Biochemist: The target is a DUF4258 domain-containing protein from Bacteria, with this sequence: MKFSKHAKDKLNLYGTTEEVLQEALRKPLYICRDYEKFSTVYIVELEGKIFSVVVKDNTIITIYRTDLNRLNSRIKSGRWNCWSCN
The starting binder is an antibody Fv, heavy chain then light chain: VH: QVQLVESGGGVVQPGGSLRLSCAASGFTFSSYFMHWVRQVPGKGLEWVAIITPRGGVKYYADSVQGRFTISRDNSKKTLFLRMNSLRAEDTAVYYCAKSGIIFDRFDYWGQGTLVTVSS VL: DIQMTQSPSTLSASVGDRVTITCRASQGIRNSLAWYQQKPGKAPKLLIYKASTLHSGVPSRFSGSGSGTEFTLTITSLQPEDFATYYCQQDYNLYTFGQGTKVEIK

Predicted structure:
């Protein structure tokens, strides 16, 4: 999976690397479909935090920190359709 | 048949410590958020803590923040609650609870273990 | 912190009665509400989540309704096994329970 320039800037902002993030993406908490933006969002645990990793056309386009309450709201509102990876 | 079995409760003096355990079976333990919920006489039910499936992220009720630590060992299918600086108001039955597929509800509960904090 | 207030605190009813329990949130919580039943000496048991979704194995005489700040649990024909304490629980901002409603034999 490729990283956009913006995603690379976000990795630097969060003090992490492409390698660390790619490993987290192998075992996400949830995989979600955003039907408004036609993108896939991987929800991952990384270094004691929860992140949303936005993917479109096999490219990681952005990464942002989230929390349990925001994640719960997204799942329950129906904006995202989410499933757990087992 | 989901089973959750708590242990480690007992009587302890104020300022003391205890570690509770919860043995899980009948589901893929490592795939679910897990919780501790307690029932204090006269106050009813109080949520205590949540931990993510891989144990990397934890949230606590304000009443226990900084004193209690939730943890899990997925290889042993065991949930833990380490309780430090115990107070009289921590006296309760402590339940281990499993989340549903999402973490909005407590779909299975153990039988509980009693913690009594008294001088 | 989201406070959950149940009413009534205690309710006397007979077998066959229609029972209604109300739960009010101190702020809007959309549909982020669950209901639990607890009998003495037992752990709570999930009845309803997402305000109105019946948990697997729960009898159809139980129903939940409401959104925002006002929520209702209804038992349409009370059975002997339904005498218990009922709790609501929000999940909009972490988790908070109501104080409980005890349903007793009249």
């Amino acid at each position: 999976m490729k990283f956009s320039k913006h995603a690379k800037d976000k990795l630097n902002l969060y003090g992490t690397t492409e390698e660390v993030l790619q490993e987290a993406l192998r075992k996400p908490l949830y995989i979600c479909r955003d039907y408004e933006k036609f993108s896939t969002v991987y929800i991952v645990e990384l270094e004691g935090k929860i992140f949303s990793v936005v993917v479109k056309d096999n490219t990681i386009i952005t990464i942002y920190r989230t929390d349990l309450n925001r994640l719960n709201s997204r799942i329950k509102s129906g904006r995202w359709n989410c499933w757990s990876c087992n | 048949q989901v089973q959750l079995v708590e242990s480690g409760g007992g009587v302890v003096q104020p300022g003391g410590s205890l570690r509770l355990s919860c043995a899980a079976s009948g589901f893929t333990f490592s795939s679910y958020f897990m919780h501790w919920v307690r029932q204090v006489p006269g106050k009813g039910l109080e949520w205590v803590a949540i931990i993510t499936p891989r144990g990397g992220v934890k949230y606590y009720a304000d009443s226990v923040q900084g004193r209690f630590t939730i943890s899990r060992d997925n290889s042993k299918k065991t949930l833990f609650l380490r309780m430090n600086s115990l107070r009289a108001e921590d006296t309760a039955v402590y339940y281990c609870a499993k989340s549903g597929i999402i973490f909005d509800r407590f779909d299975y509960w153990g039988q509980g273990t009693l913690v009594t904090v008294s001088s | 912190d989201i406070q959950m207030t149940q009413s009534p605190s205690t309710l006397s009813a007979s077998v066959g009665d229609r029972v209604t329990i109300t739960c009010r949130a101190s702020q809007g919580i959309r549909n982020s509400l669950a209901w639990y039943q607890q009998k003495p000496g037992k752990a709570p048991k999930l009845l309803i989540y997402k305000a109105s979704t019946l948990h697997s194995g729960v009898p159809s005489r139980f129903s939940g309704s409401g959104s925002g700040t006002e929520f209702t649990l209804t038992i349409t024909s009370l059975q002997p096994e339904d005498f218990a304490t009922y709790y609501c629980q929000q999940d909009y901002n972490l988790y908070t329970f109501g104080q409980g409603t005890k349903v007793e034999i009249k």
Structures and effects on binding here are all computed, not measured: each call rests on how a structure prediction model scored the interface. Residues are numbered straight along each chain. First, I to T at position H:50, in CDR-H2. Does this replacement weaken or strengthen predicted binding to the target?

Structural biologist: Weakens, and by a large margin in the prediction. In the starting design, H:I50 packs against the target's L68, one greasy side chain on another. With H:T50 the model no longer settles on a binding pose it trusts, so there are no new contacts to read. A likely reason is that threonine is smaller and more polar, a poorer partner for a leucine. The starting design remains the best design so far.

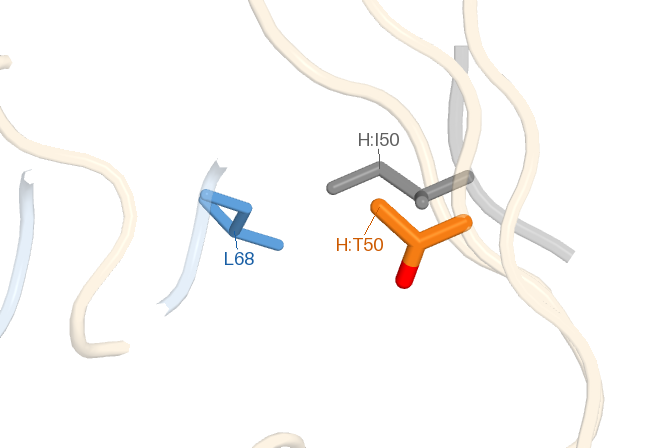
Close-up of I to T at position H:50, with the old side chain in gray, the new one in orange and the target's L68 in blue. Each close-up shows one of several predicted models, with close polar atoms joined by dashes; the text follows the consensus of the predictions, so the two can differ.

Biochemist: Next, two replacements together: S to Y at position H:31, in CDR-H1, and Y to W at position H:59, in CDR-H2. Up, down or flat for predicted binding?

Structural biologist: Down. Before the change, H:S31 only grazes the target's N86, while H:Y59 packs on the target's L68. The double variant gives no dependable pose. Both new side chains are bulkier, and extra size may be hard to fit here, but the pair was tried together, so neither can be blamed alone. The best design so far keeps S31 and Y59.

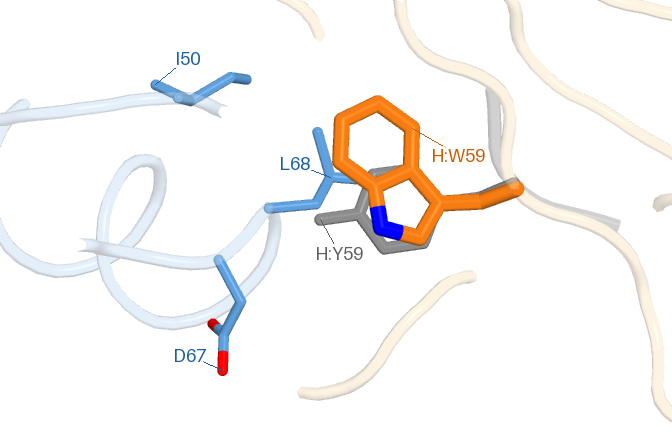
Close-up of Y to W at position H:59, with the target's I50, D67 and L68.

Biochemist: Another pair: I to K at position H:101, in CDR-H3, and L to Y at position L:94, in CDR-L3. True or false: compared with the best design so far, this candidate changes predicted binding very little?

Structural biologist: False; predicted binding improves. H:I101 had a backbone hydrogen bond to the target's Y30, and H:K101 instead packs on that tyrosine. L:L94 had only a backbone hydrogen bond to the target's N69, whereas L:Y94 both hydrogen-bonds to N69 and packs on it. Tyrosine plausibly suits an asparagine because it offers a polar group as well as a broad surface.

The whole pose also shifts. H:Y32 now packs on the target's N86, H:S31 makes a backbone hydrogen bond to it, and H:T52 reaches L68, while H:F33 and H:I50 let go of L68. The gain therefore belongs to the pair and the new pose, not to either residue alone. Both replacements are carried forward in the new best design so far.

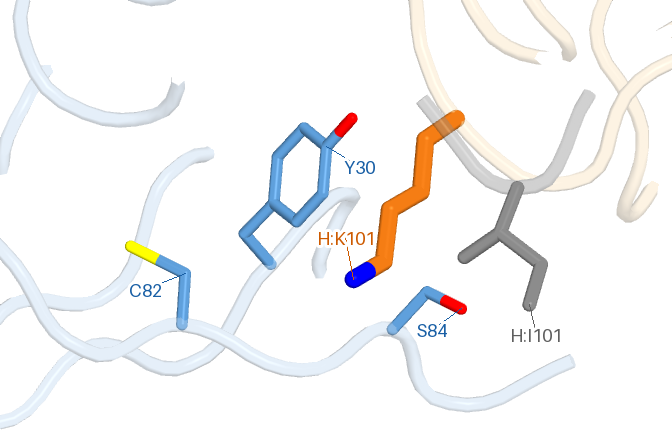
Close-up of I to K at position H:101, with the target's Y30, C82 and S84.

Biochemist: From that design, Y to A at position H:32, in CDR-H1. Is the candidate expected to keep, gain or lose binding?

Structural biologist: It is likely to lose binding. H:Y32 packs on the target's N86, and H:A32 makes no steady contact with the target. The neighboring H:S31 also stops packing on N86. Alanine is probably just too small to cover that asparagine. The tyrosine stays in the best design so far.

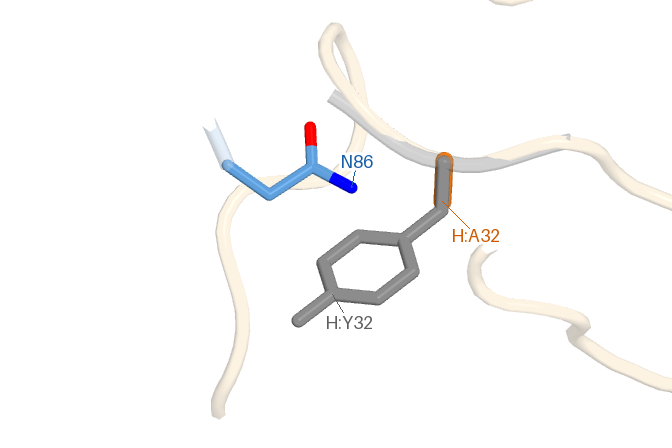
Close-up of Y to A at position H:32, with the target's N86.

Biochemist: Two replacements in CDR-H2: T to D at position H:52 and Y to I at position H:59. Do they weaken or strengthen predicted binding?

Structural biologist: They weaken it, with a large predicted drop. H:T52 hydrogen-bonds to the target's E45 and packs on both E45 and L68; H:Y59 packs on L68 and N69. With both changed, the model has no pose it can stand behind. Placing an aspartate beside the target's glutamate would set two negative charges together, a plausible problem, though this pair cannot show how much the isoleucine contributes. Neither replacement is kept.

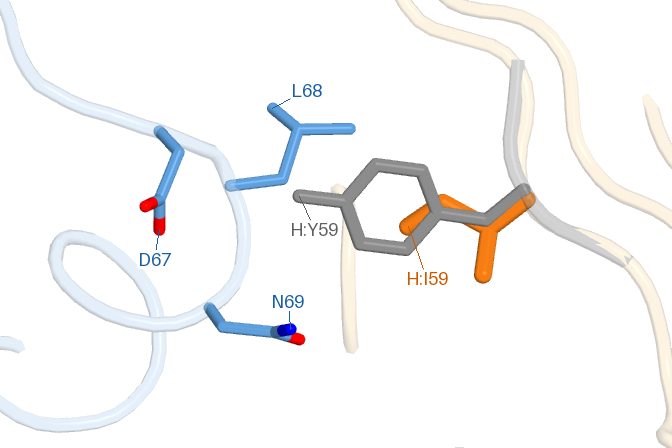
Close-up of Y to I at position H:59, the variant laid onto the earlier design's pose, with the target's D67, L68 and N69.

Biochemist: S to N at position H:30, in CDR-H1. Up, down or flat?

Structural biologist: Flat, by the prediction. H:S30 hydrogen-bonds to the target's K27, and H:N30 does the same. Both side chains are small to medium and polar, which probably explains why the swap is tolerated. Farther off, H:I102 loses its packing on the target's L71 and N72, without a clear predicted cost. With no gain to bank, the best design so far keeps the serine.

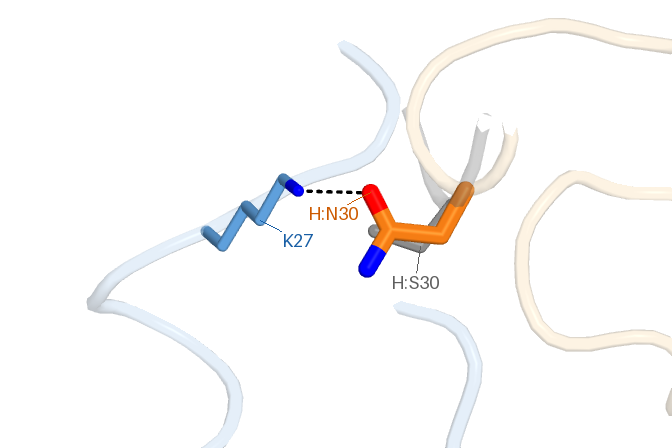
Close-up of S to N at position H:30, with the target's K27.

Biochemist: T to Q at position H:52, on its own this time. True or false: predicted binding changes very little?

Structural biologist: False; predicted binding deteriorates badly. The threonine's hydrogen bond to the target's E45, and its packing on E45 and L68, have no reliable replacement, because the model cannot place the glutamine variant with confidence. Glutamine is uncharged and polar, so charge is not the issue here; its greater length may be. Threonine stays.

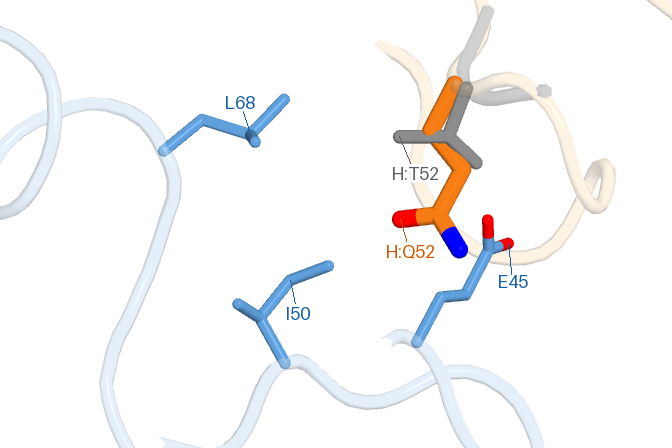
Close-up of T to Q at position H:52, the variant laid onto the earlier design's pose, with the target's E45, I50 and L68.

Biochemist: Same position, T to M at position H:52. Is the candidate expected to keep, gain or lose binding?

Structural biologist: It is likely to lose a great deal of binding. Again the threonine's contacts with the target's E45 and L68 give way to a variant with no trustworthy pose. Methionine could in principle suit the leucine, but it is larger than threonine and cannot replace the hydroxyl's hydrogen bonding, which probably matters next to a glutamate. The best design so far is unchanged.

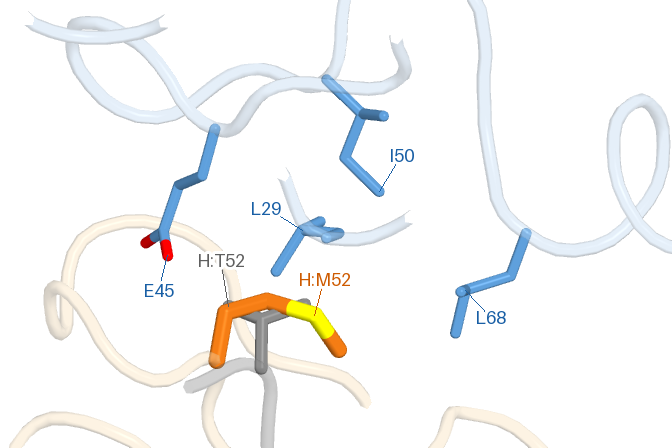
Close-up of T to M at position H:52, with the target's L29, E45, I50 and L68.

Biochemist: Over to the light chain: S to Y at position L:32, in CDR-L1. Does it weaken or strengthen predicted binding?

Structural biologist: Strengthens. L:S32 hardly makes contact with the target's K76, while L:Y32 packs on it. The broad aromatic ring probably covers the lysine better than a small serine can. The gain comes despite losses elsewhere: L:D91 gives up its salt bridge with K76, and H:I102 no longer packs on the target's L71 and N72. L:Y32 is carried forward, giving a new best design so far.

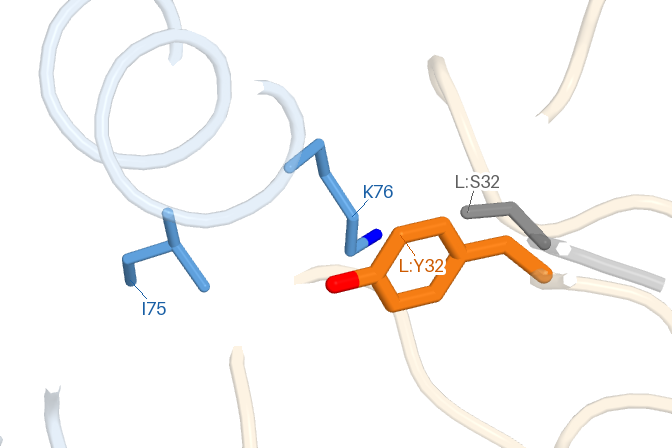
Close-up of S to Y at position L:32, with the target's I75 and K76.

Biochemist: Back to CDR-H1 in that design, with Y to D at position H:32. Up, down or flat?

Structural biologist: Down, in the prediction. H:Y32 packs on the target's N86, and H:D32 has no lasting contact with the target. H:S31 loses its hydrogen bonds to the target's K27 and N86, and H:Y59 loses one to the backbone of L68. As with alanine at this position, the likely shortfall is a side chain too small to cover N86. The tyrosine stays.

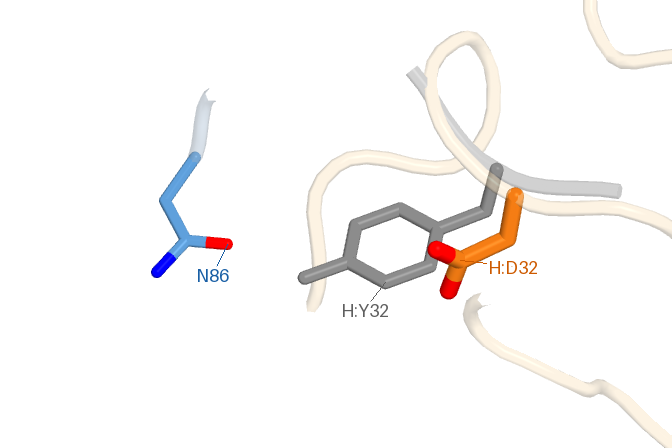
Close-up of Y to D at position H:32, with the target's N86.

Biochemist: Two light-chain replacements: Y to F at position L:32 and D to L at position L:91, in CDR-L3. True or false: predicted binding changes very little?

Structural biologist: False; predicted binding deteriorates sharply. L:Y32 packs on the target's K76, and L:D91 makes a backbone hydrogen bond to the same lysine. The double variant yields no convincing pose. It removes a hydroxyl and a negative charge near a positively charged residue, which may be unfavorable, but the two effects cannot be separated. Both original residues stay.

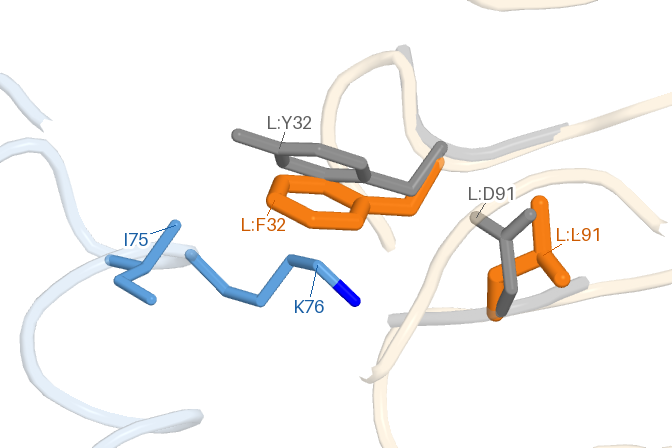
Close-up of Y to F at position L:32 and D to L at position L:91, the variant laid onto the earlier design's pose, with the target's I75 and K76.

Biochemist: Y to L at position H:32 together with F to G at position H:103, in CDR-H3. Is this candidate expected to keep, gain or lose binding?

Structural biologist: It is likely to lose binding heavily. H:Y32 packs on the target's N86; H:F103 packs on N72 and makes a backbone hydrogen bond to K76. No credible pose survives the two changes. Glycine has no side chain to pack with, a likely part of the trouble, though the leucine's share is unknown. The best design so far keeps both aromatic residues.

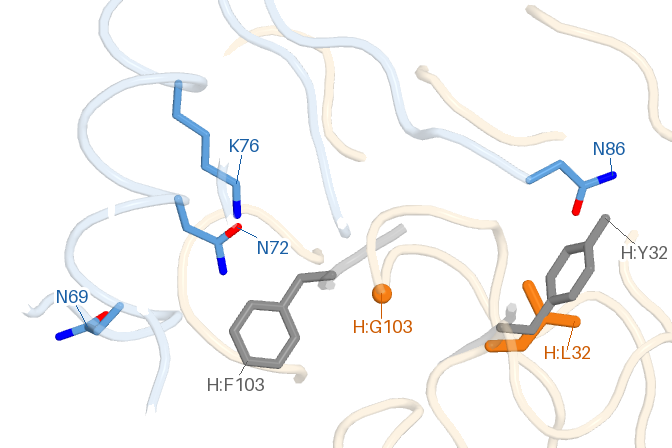
Close-up of F to G at position H:103 and Y to L at position H:32, with the target's N69, N72, K76 and N86.

Biochemist: I to V at position H:102, in CDR-H3, with Y to E at position L:32. Does the pair weaken or strengthen predicted binding?

Structural biologist: Weakens. H:I102 packs on the target's Y30 and L68; H:V102 keeps its backbone hydrogen bond to Y30 and its packing on L68, but trades packing on Y30 for N72. L:E32 still packs on the target's K76 and adds a salt bridge. H:V57 also gains packing on K49, while H:S31 loses its hydrogen bond to K27. The contacts do not clearly explain the decline, and the pair leaves its source open. Neither replacement is adopted.

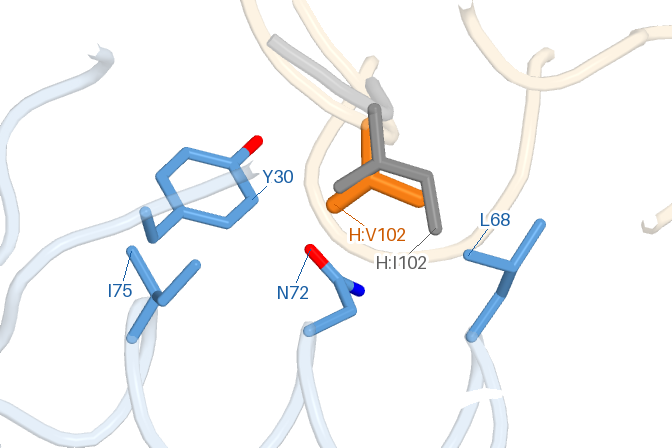
Close-up of I to V at position H:102, with the target's Y30, L68, N72 and I75.

Biochemist: S to Y at position H:30 with Y to Q at position L:94. Up, down or flat?

Structural biologist: Down, by the prediction. H:S30 scarcely meets the target's K27 in this design, and H:Y30 packs on it. L:Y94 both hydrogen-bonds to the target's N69 and packs on it; L:Q94 keeps only the hydrogen bond. Losing the aromatic surface may hurt, but the paired change prevents a firm assignment. Hydrogen bonds from H:S31 to K27 and from H:Y59 to the backbone of L68 also go. The best design so far stands.

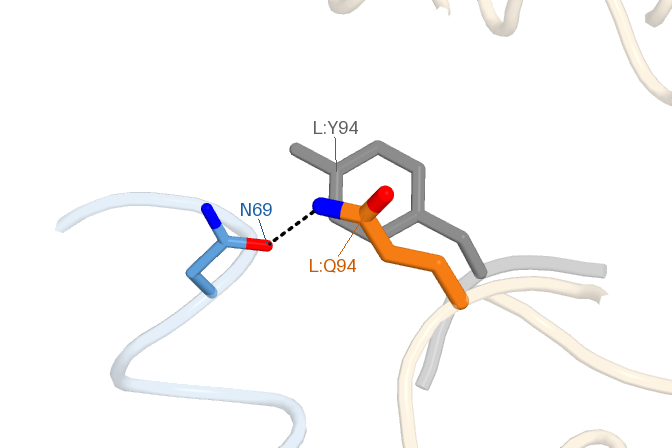
Close-up of Y to Q at position L:94, with the target's N69.

Biochemist: And Y to E at position L:32 by itself. True or false: predicted binding changes very little?

Structural biologist: False; predicted binding deteriorates. L:E32 packs on the target's K76 and forms a salt bridge with it, yet the candidate still falls behind. So this replacement is enough to cause a loss without H:V102. Elsewhere, H:S31 loses its hydrogen bond to K27 and H:T52 its packing on E45. One inference is that the added charge pairing does not make up for the lost aromatic surface. Tyrosine stays.

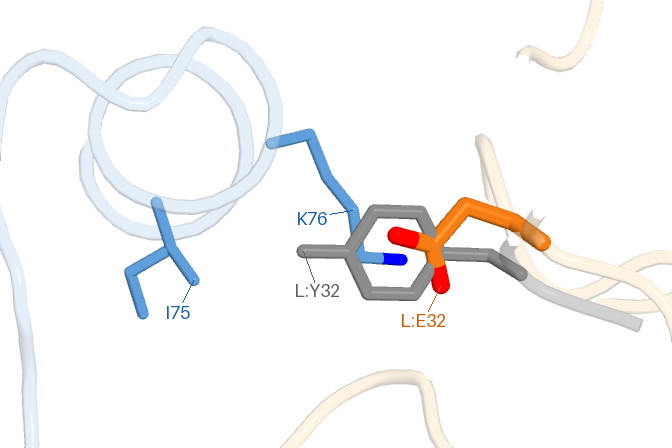
Close-up of Y to E at position L:32, with the target's I75 and K76.

Biochemist: Which design comes out best overall, and how does it differ from the start?

Structural biologist: The best carries three replacements: I to K at position H:101, L to Y at position L:94 and S to Y at position L:32. Its predicted binding is far better than the starting design's, though the model is only moderately confident in the interface. Heavy chain then light chain, it reads: VH: QVQLVESGGGVVQPGGSLRLSCAASGFTFSSYFMHWVRQVPGKGLEWVAIITPRGGVKYYADSVQGRFTISRDNSKKTLFLRMNSLRAEDTAVYYCAKSGKIFDRFDYWGQGTLVTVSS VL: DIQMTQSPSTLSASVGDRVTITCRASQGIRNYLAWYQQKPGKAPKLLIYKASTLHSGVPSRFSGSGSGTEFTLTITSLQPEDFATYYCQQDYNYYTFGQGTKVEIK

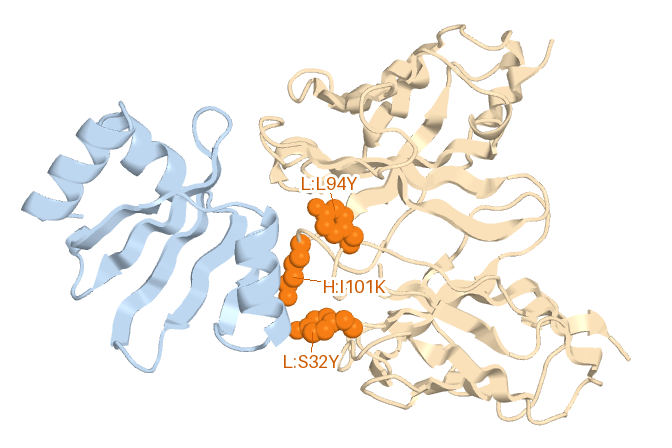
The whole final complex, with the target in pale blue, the binder in pale orange and the side chains that differ from the start as orange spheres.

Biochemist: What, then, does this target want from a binder?

Structural biologist: The predictions favor aromatic side chains over the target's asparagines and K76. H:Y32 covers N86, and alanine or aspartate there is predicted to cost binding. L:Y32 covers K76 better than serine or glutamate, so a salt bridge alone is no substitute. L:Y94 at N69 and H:F103 at N72 look worth keeping, but their evidence comes from paired changes.

At H:52, keep threonine, small and able to hydrogen-bond, against E45 and L68. Aspartate, glutamine and methionine all accompany large predicted losses, although aspartate was tried only in a pair. Near L68, keep H:Y59, with the caution that both of its replacements came with a partner. H:I50 mattered in the starting pose; it no longer touches L68 in the final one, so its role there is less certain.

H:K101 packs on Y30, but its own contribution is unresolved. H:30 tolerates a modest polar side chain near K27, serine or asparagine, while tyrosine there remains unproven. Above all, avoid trimming the aromatic contacts, crowding H:52, or assuming that one extra charge pair will pay for lost packing.